Designing a nanobody against a ubiquitin-like protein

The target is an animal ubiquitin-like protein, or possibly one domain of it, with this sequence: MRSRNIPTNKINLRLILVSGKTKEFLFRPSDSAGDIAQTVFEKWPEDWAEEAVAKAENLRLIYQGRFLQSNVTLRALGLPFGKTTVMHLVLRENLPEPNSQDQRQKSEGGRCSCCSASCCIL

The binder starts as this 118-residue nanobody: QVQLVETGGGLVQAGGSLRLSCATSGFISKYALMGWYRQAPGKERELVASIFSTGVTDYADSVKGRFTISRDNAKNTISLEMNSLKPDDTAVYYCNILNILYLEQSNWGQGTQVTVSS

The site on the target spans strands bearing Arg14, Ile16, Leu17, Ile62, His88 and Val90, and loops bearing Val18, Gln64 through Phe67, Leu95 and Pro96. Numbering is sequential along each chain and follows no antibody scheme.

All structures and changes in binding described here are computed rather than measured. Each step makes substitutions in the template, the best binder so far, whose three binding loops are called CDR1, CDR2 and CDR3.

Step 1. Problem: What do Phe52Arg and Tyr59Phe do in CDR2? Solution: The pair is strongly disfavored by the calculation, and no reliable binding arrangement emerges. Binder Phe52 rests on target Leu17, Val18, His88 and Val90, whereas Tyr59 only grazes target Arg14. Putting a charge into that largely nonpolar patch is the likelier cause.

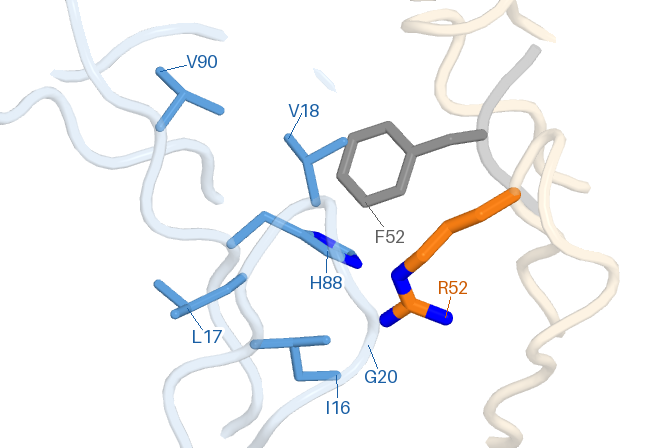
Phe52Arg near target Leu17, Val18, His88 and Val90, with the old side chain gray, the new one orange and target residues blue. In every panel, a dashed line is a polar contact in that particular model; the text counts only contacts that most of the models share.

Step 2. Problem: How do Phe52Trp and Asp58Glu fare in CDR2? Solution: The predicted effect is negative. Tryptophan hydrogen-bonds to the backbone of target Leu17 but loses Val90, while glutamate keeps the salt bridge to target Arg14. Binder Asp61 also gains a bridge to that arginine, so added polar contacts do not guarantee improvement.

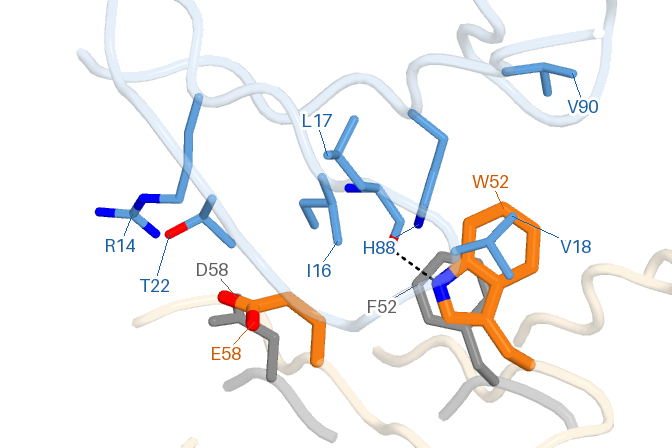
Phe52Trp and Asp58Glu with target Arg14, Leu17, His88 and Val90.

Step 3. Problem: What follows from Phe52Gly with Leu98Ile in CDR3? Solution: The combination is computed to be highly unfavorable. Glycine gives up the ring's packing, and isoleucine retains target Ile62 and Phe67 but loses Gly65 and Arg66. The binder shifts, and a new backbone hydrogen bond to target Val18 apparently cannot compensate.

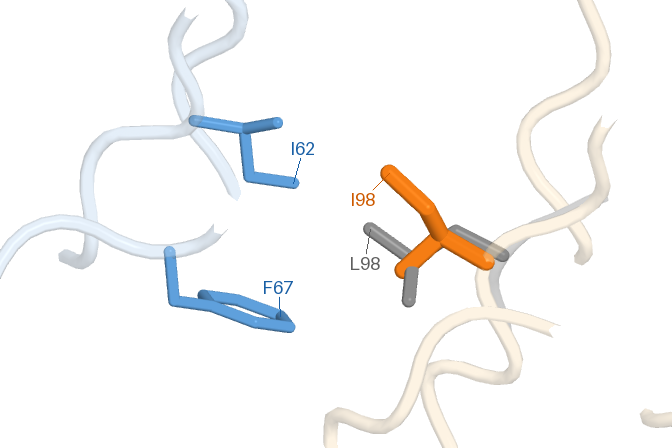
Leu98Ile beside target Ile62 and Phe67, with the old binder overlaid on the new pose.

Step 4. Problem: What about Leu33Thr in CDR1 together with Leu98Thr? Solution: The predicted effect is strongly negative, leaving the binder's placement uncertain. Both leucines touch target Ile62, with the first also reaching His88 and the second Phe67. Short, polar threonines probably cover this surface poorly.

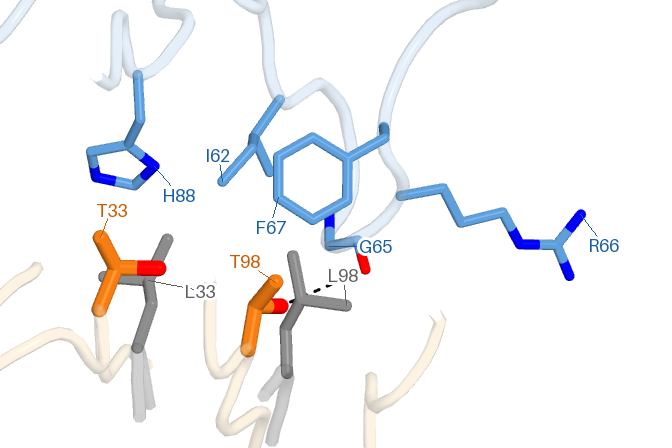
Leu33Thr and Leu98Thr with target Ile62, Phe67 and His88.

Step 5. Problem: How does Phe52Tyr perform alongside Asp58Glu? Solution: This pair is disfavored by the calculation. Tyrosine keeps target Val18 and His88 but loses Leu17 and Val90, and glutamate makes no salt bridge to target Arg14. Either loss could matter, and step 2 shares Asp58Glu, so the ring cannot be blamed alone.

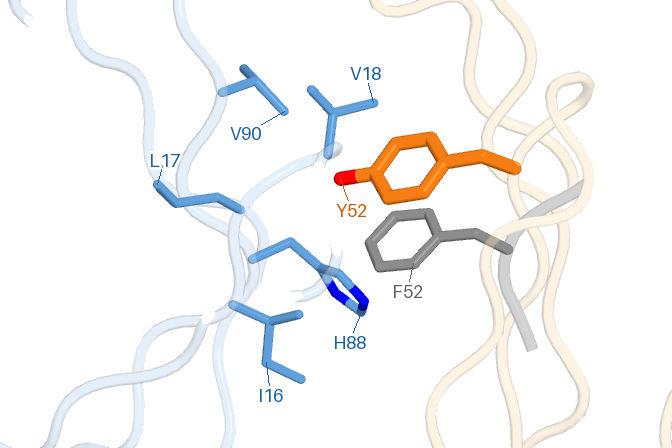
Phe52Tyr near target Leu17, Val18, His88 and Val90.

Step 6. Problem: What does Leu101Ala do in CDR3? Solution: It is computed to be favorable and enters the template. Leucine lies against target Leu95 and Pro96, while alanine only brushes Leu95. Elsewhere, binder Tyr31 and Asn96 gain contacts with target Val18 and Gly65 respectively, and binder Ser106 gains a backbone hydrogen bond to target Arg66. The smaller side chain may let the binder settle more closely.

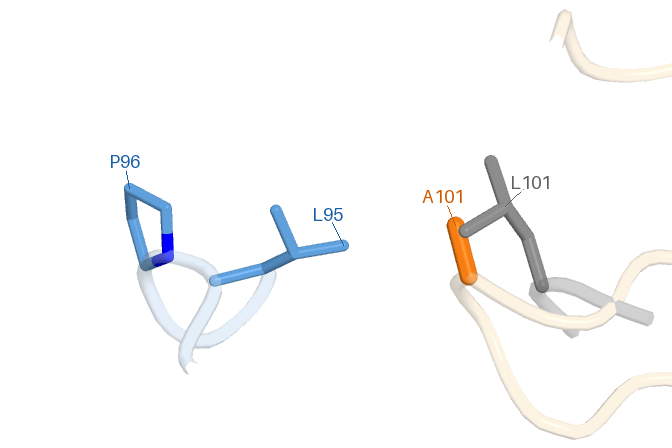
Leu101Ala beside target Leu95 and Pro96.

Step 7. Problem: How does Ser106Met fare in CDR3? Solution: Its predicted effect is negative. The hydrogen bond to target Arg66 disappears, and methionine finds no lasting partner. Binder Asn96 and Trp108 also lose target Gly65 and Arg66, suggesting a looser fit along that loop.

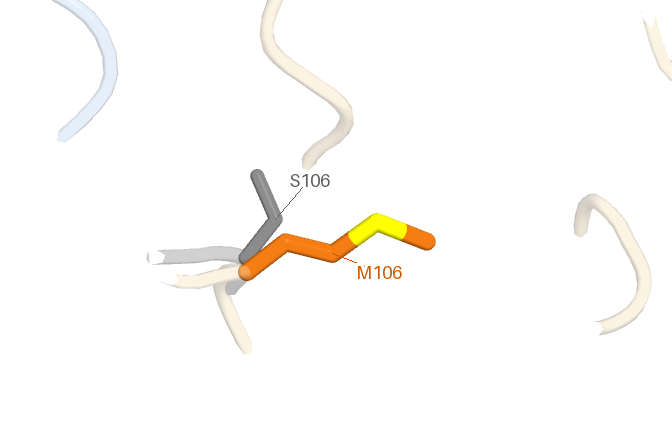
Ser106Met, with the old binder overlaid on the new pose and no target residue close enough to draw.

Step 8. Problem: What happens with Leu98Gly alone? Solution: The calculation strongly disfavors it and finds no dependable pose. Glycine removes the side chain spanning target Ile62, Gly65, Arg66 and Phe67. This single substitution points to binder Leu98 as an anchor, though added loop flexibility may contribute.

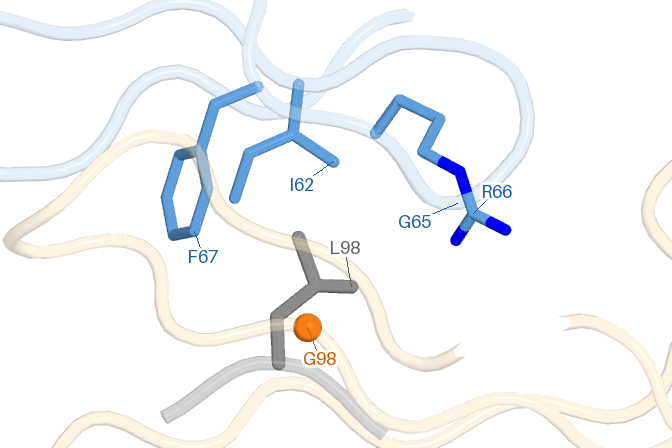
Leu98Gly placed on the earlier pose, near target Ile62, Gly65, Arg66 and Phe67.

Step 9. Problem: What comes of Leu103Ala and Gln105Pro in CDR3? Solution: The predicted effect is positive, and both join the template. Alanine keeps target Phe67 but releases Arg92. Proline stays against target Arg66 but lacks glutamine's hydrogen bond to the Phe67 backbone. These reduced contacts do not explain the gain, although proline might steady the loop.

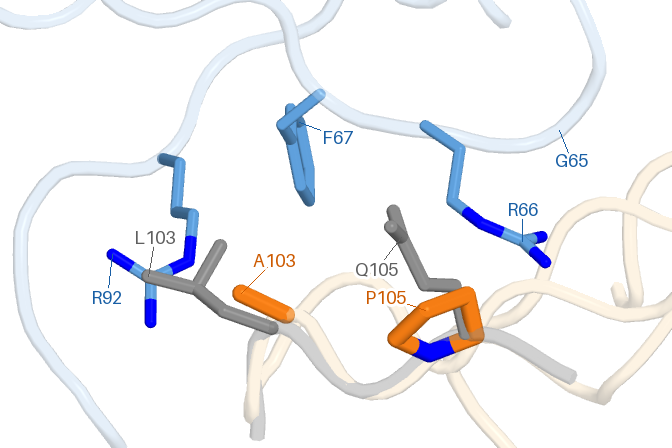
Leu103Ala and Gln105Pro near target Arg66, Phe67 and Arg92, with the old binder overlaid on the new pose.

Step 10. Problem: How does Ser29Asp in CDR1 combine with Leu98Tyr? Solution: The result is computed to be very unfavorable, with no trustworthy complex. Binder Ser29 has no stable target contact, so suspicion falls on tyrosine, which may fit poorly where leucine meets target Ile62 and Phe67.

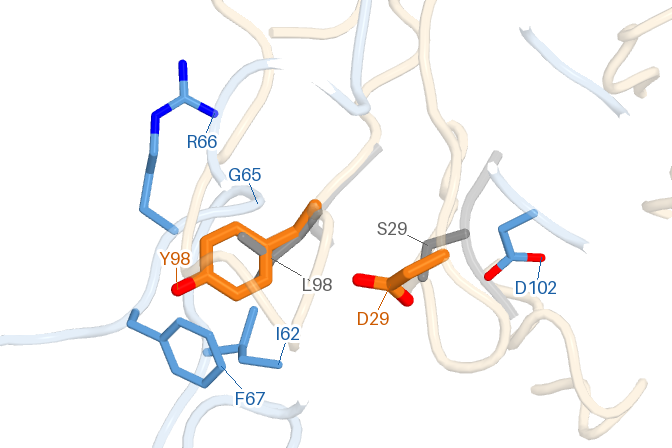
Ser29Asp and Leu98Tyr placed on the earlier pose, with target Ile62, Phe67 and Asp102.

Step 11. Problem: What do Gly26Tyr and Phe27Trp do in CDR1? Solution: The predicted effect is roughly neutral, and the template stays. Neither position holds a target contact before or after, so the larger rings seem to have nothing to grip.

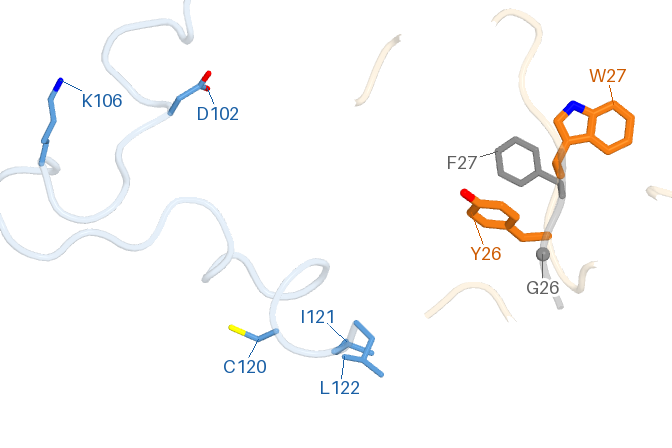
Gly26Tyr and Phe27Trp with target Asp102, Lys106 and Ile121.

Step 12. Problem: What about Phe27Ile with Thr54Leu in CDR2? Solution: They are disfavored by the calculation. Binder position 27 remains unengaged, position 54 loses a faint touch on target Val18, and the binder moves. Such small contact changes leave the cause unclear.

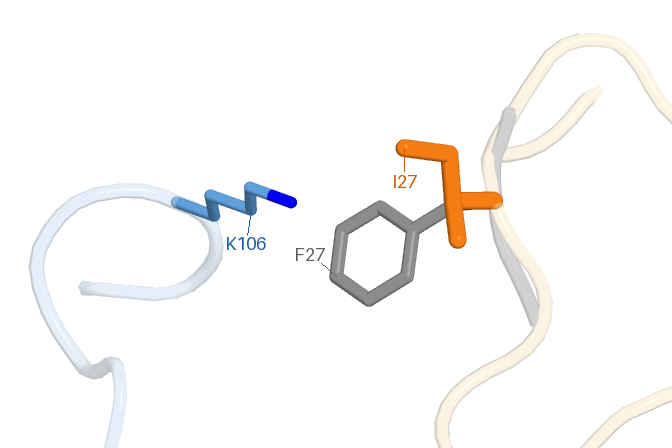
Phe27Ile near target Lys106, with the old binder overlaid on the new pose.

Step 13. Problem: How does Lys30Ser fare in CDR1? Solution: It is computed to make little difference and is not kept. Although the pose changes, neither side chain steadily engages the target, suggesting that this charge is dispensable.

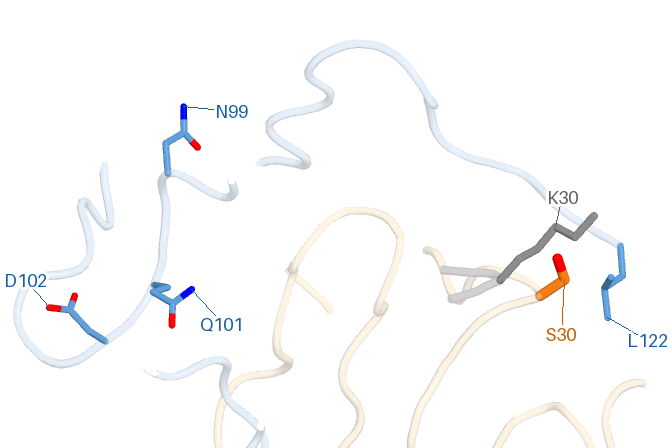
Lys30Ser with target Asn99, Gln101, Asp102 and Leu122.

Step 14. Problem: What follows from Leu33His and Ser106Glu? Solution: The predicted effect is sharply negative, and the binder cannot be placed reliably. Histidine brings a polar ring to leucine's spot on target Ile62 and His88, while glutamate may disturb the backbone hydrogen bond to target Arg66. Either could be responsible.

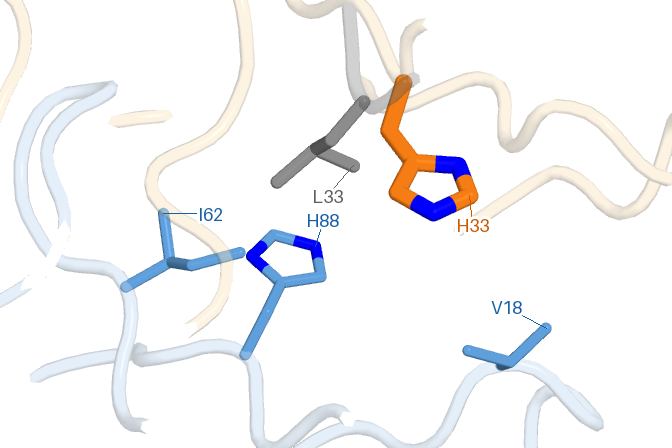
Leu33His placed on the earlier pose, near target Val18, Ile62 and His88.

Step 15. Problem: How does Leu33Asp perform with Tyr102Arg in CDR3? Solution: The pair is heavily disfavored by the calculation, with no convincing pose. Binder Tyr102 only skims target Arg92 and Leu95, so the likelier cost is burying aspartate's charge against target Ile62.

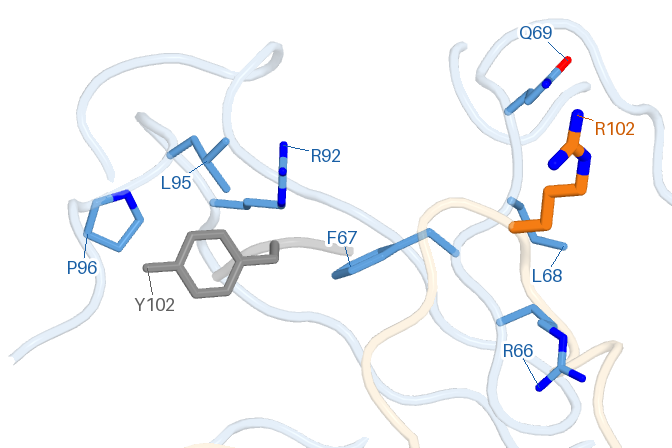
Tyr102Arg placed on the earlier pose, near target Phe67, Arg92, Leu95 and Pro96.

Step 16. Problem: What do Tyr31Leu in CDR1 and Ser53Thr in CDR2 do? Solution: They are favored by the calculation, and both enter the template. Tyrosine at this stage only grazes target Leu91, whereas leucine sits against target Val18. Binder Ile100 also gains target Ile62, while position 53 has no steady contact either way. Better nonpolar packing is a plausible reason, but neither substitution is tested alone.

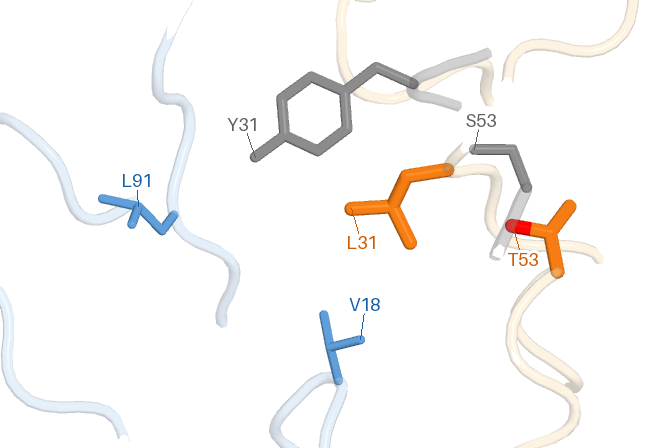
Tyr31Leu and Ser53Thr with target Val18 and Leu91.

Step 17. Problem: What comes of Phe52Val with Leu98Tyr? Solution: Together they are computed to be highly unfavorable. Valine retains only target Val18, and tyrosine trades target Gly65 and Arg66 for Val90. The binder shifts and its Ile100 loses target Ile62 and Phe67, suggesting that bulk added at one position cannot replace bulk removed at the other.

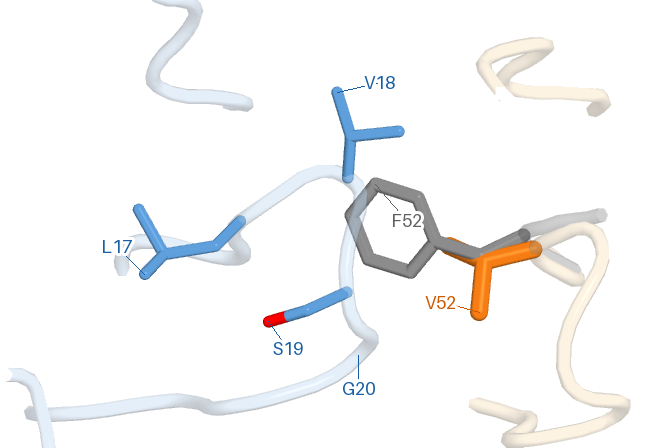
Phe52Val near target Leu17, Val18, Ser19 and Gly20, with the old binder overlaid on the new pose.

Step 18. Problem: What happens with Leu33Tyr alone? Solution: The predicted effect is strongly negative. Tyrosine keeps target Ile62 and His88 and adds a hydrogen bond to the latter. However, binder Asp58 loses its salt bridge to target Arg14, and binder Phe52 and Leu98 lose target Leu17 and Gly65 respectively. The larger ring may wedge the surfaces apart.

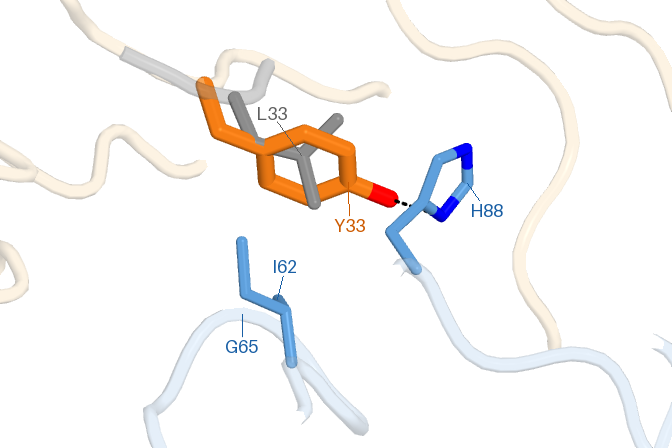
Leu33Tyr beside target Ile62, Gly65 and His88.

The best design is the template from step 16, carrying Tyr31Leu, Ser53Thr, Leu101Ala, Leu103Ala and Gln105Pro. It is strongly favored over the start by the calculation, and its interface is predicted with confidence.

Its sequence is: QVQLVETGGGLVQAGGSLRLSCATSGFISKLALMGWYRQAPGKERELVASIFTTGVTDYADSVKGRFTISRDNAKNTISLEMNSLKPDDTAVYYCNILNIAYAEPSNWGQGTQVTVSS

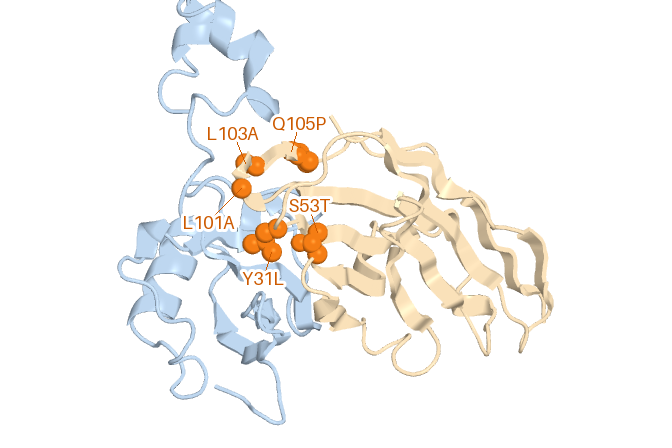
The final complex, with the target pale blue, the binder pale orange and side chains that differ from the start as orange spheres.

The predictions favor a binder with a closely fitted nonpolar center: Leu33 on target Ile62 and His88, Leu98 on target Ile62 and Gly65 through Phe67, and Phe52 on target Leu17, Val18, His88 and Val90. Single substitutions support both leucines, while the case for phenylalanine rests on paired ones. Around this center, the favored design keeps aliphatic side chains at binder positions 31 and 100, a salt bridge from Asp58 to target Arg14, and a hydrogen bond from Ser50 to target His88.

At the binder's rim, the predictions favor a small alanine at 101, alanine at 103 paired with proline at 105, and serine over methionine at 106. They give no reason to enlarge positions 26 and 27. They argue against charge, polarity or a change of size at 33, 52 and 98, even when the substitution adds a hydrogen bond.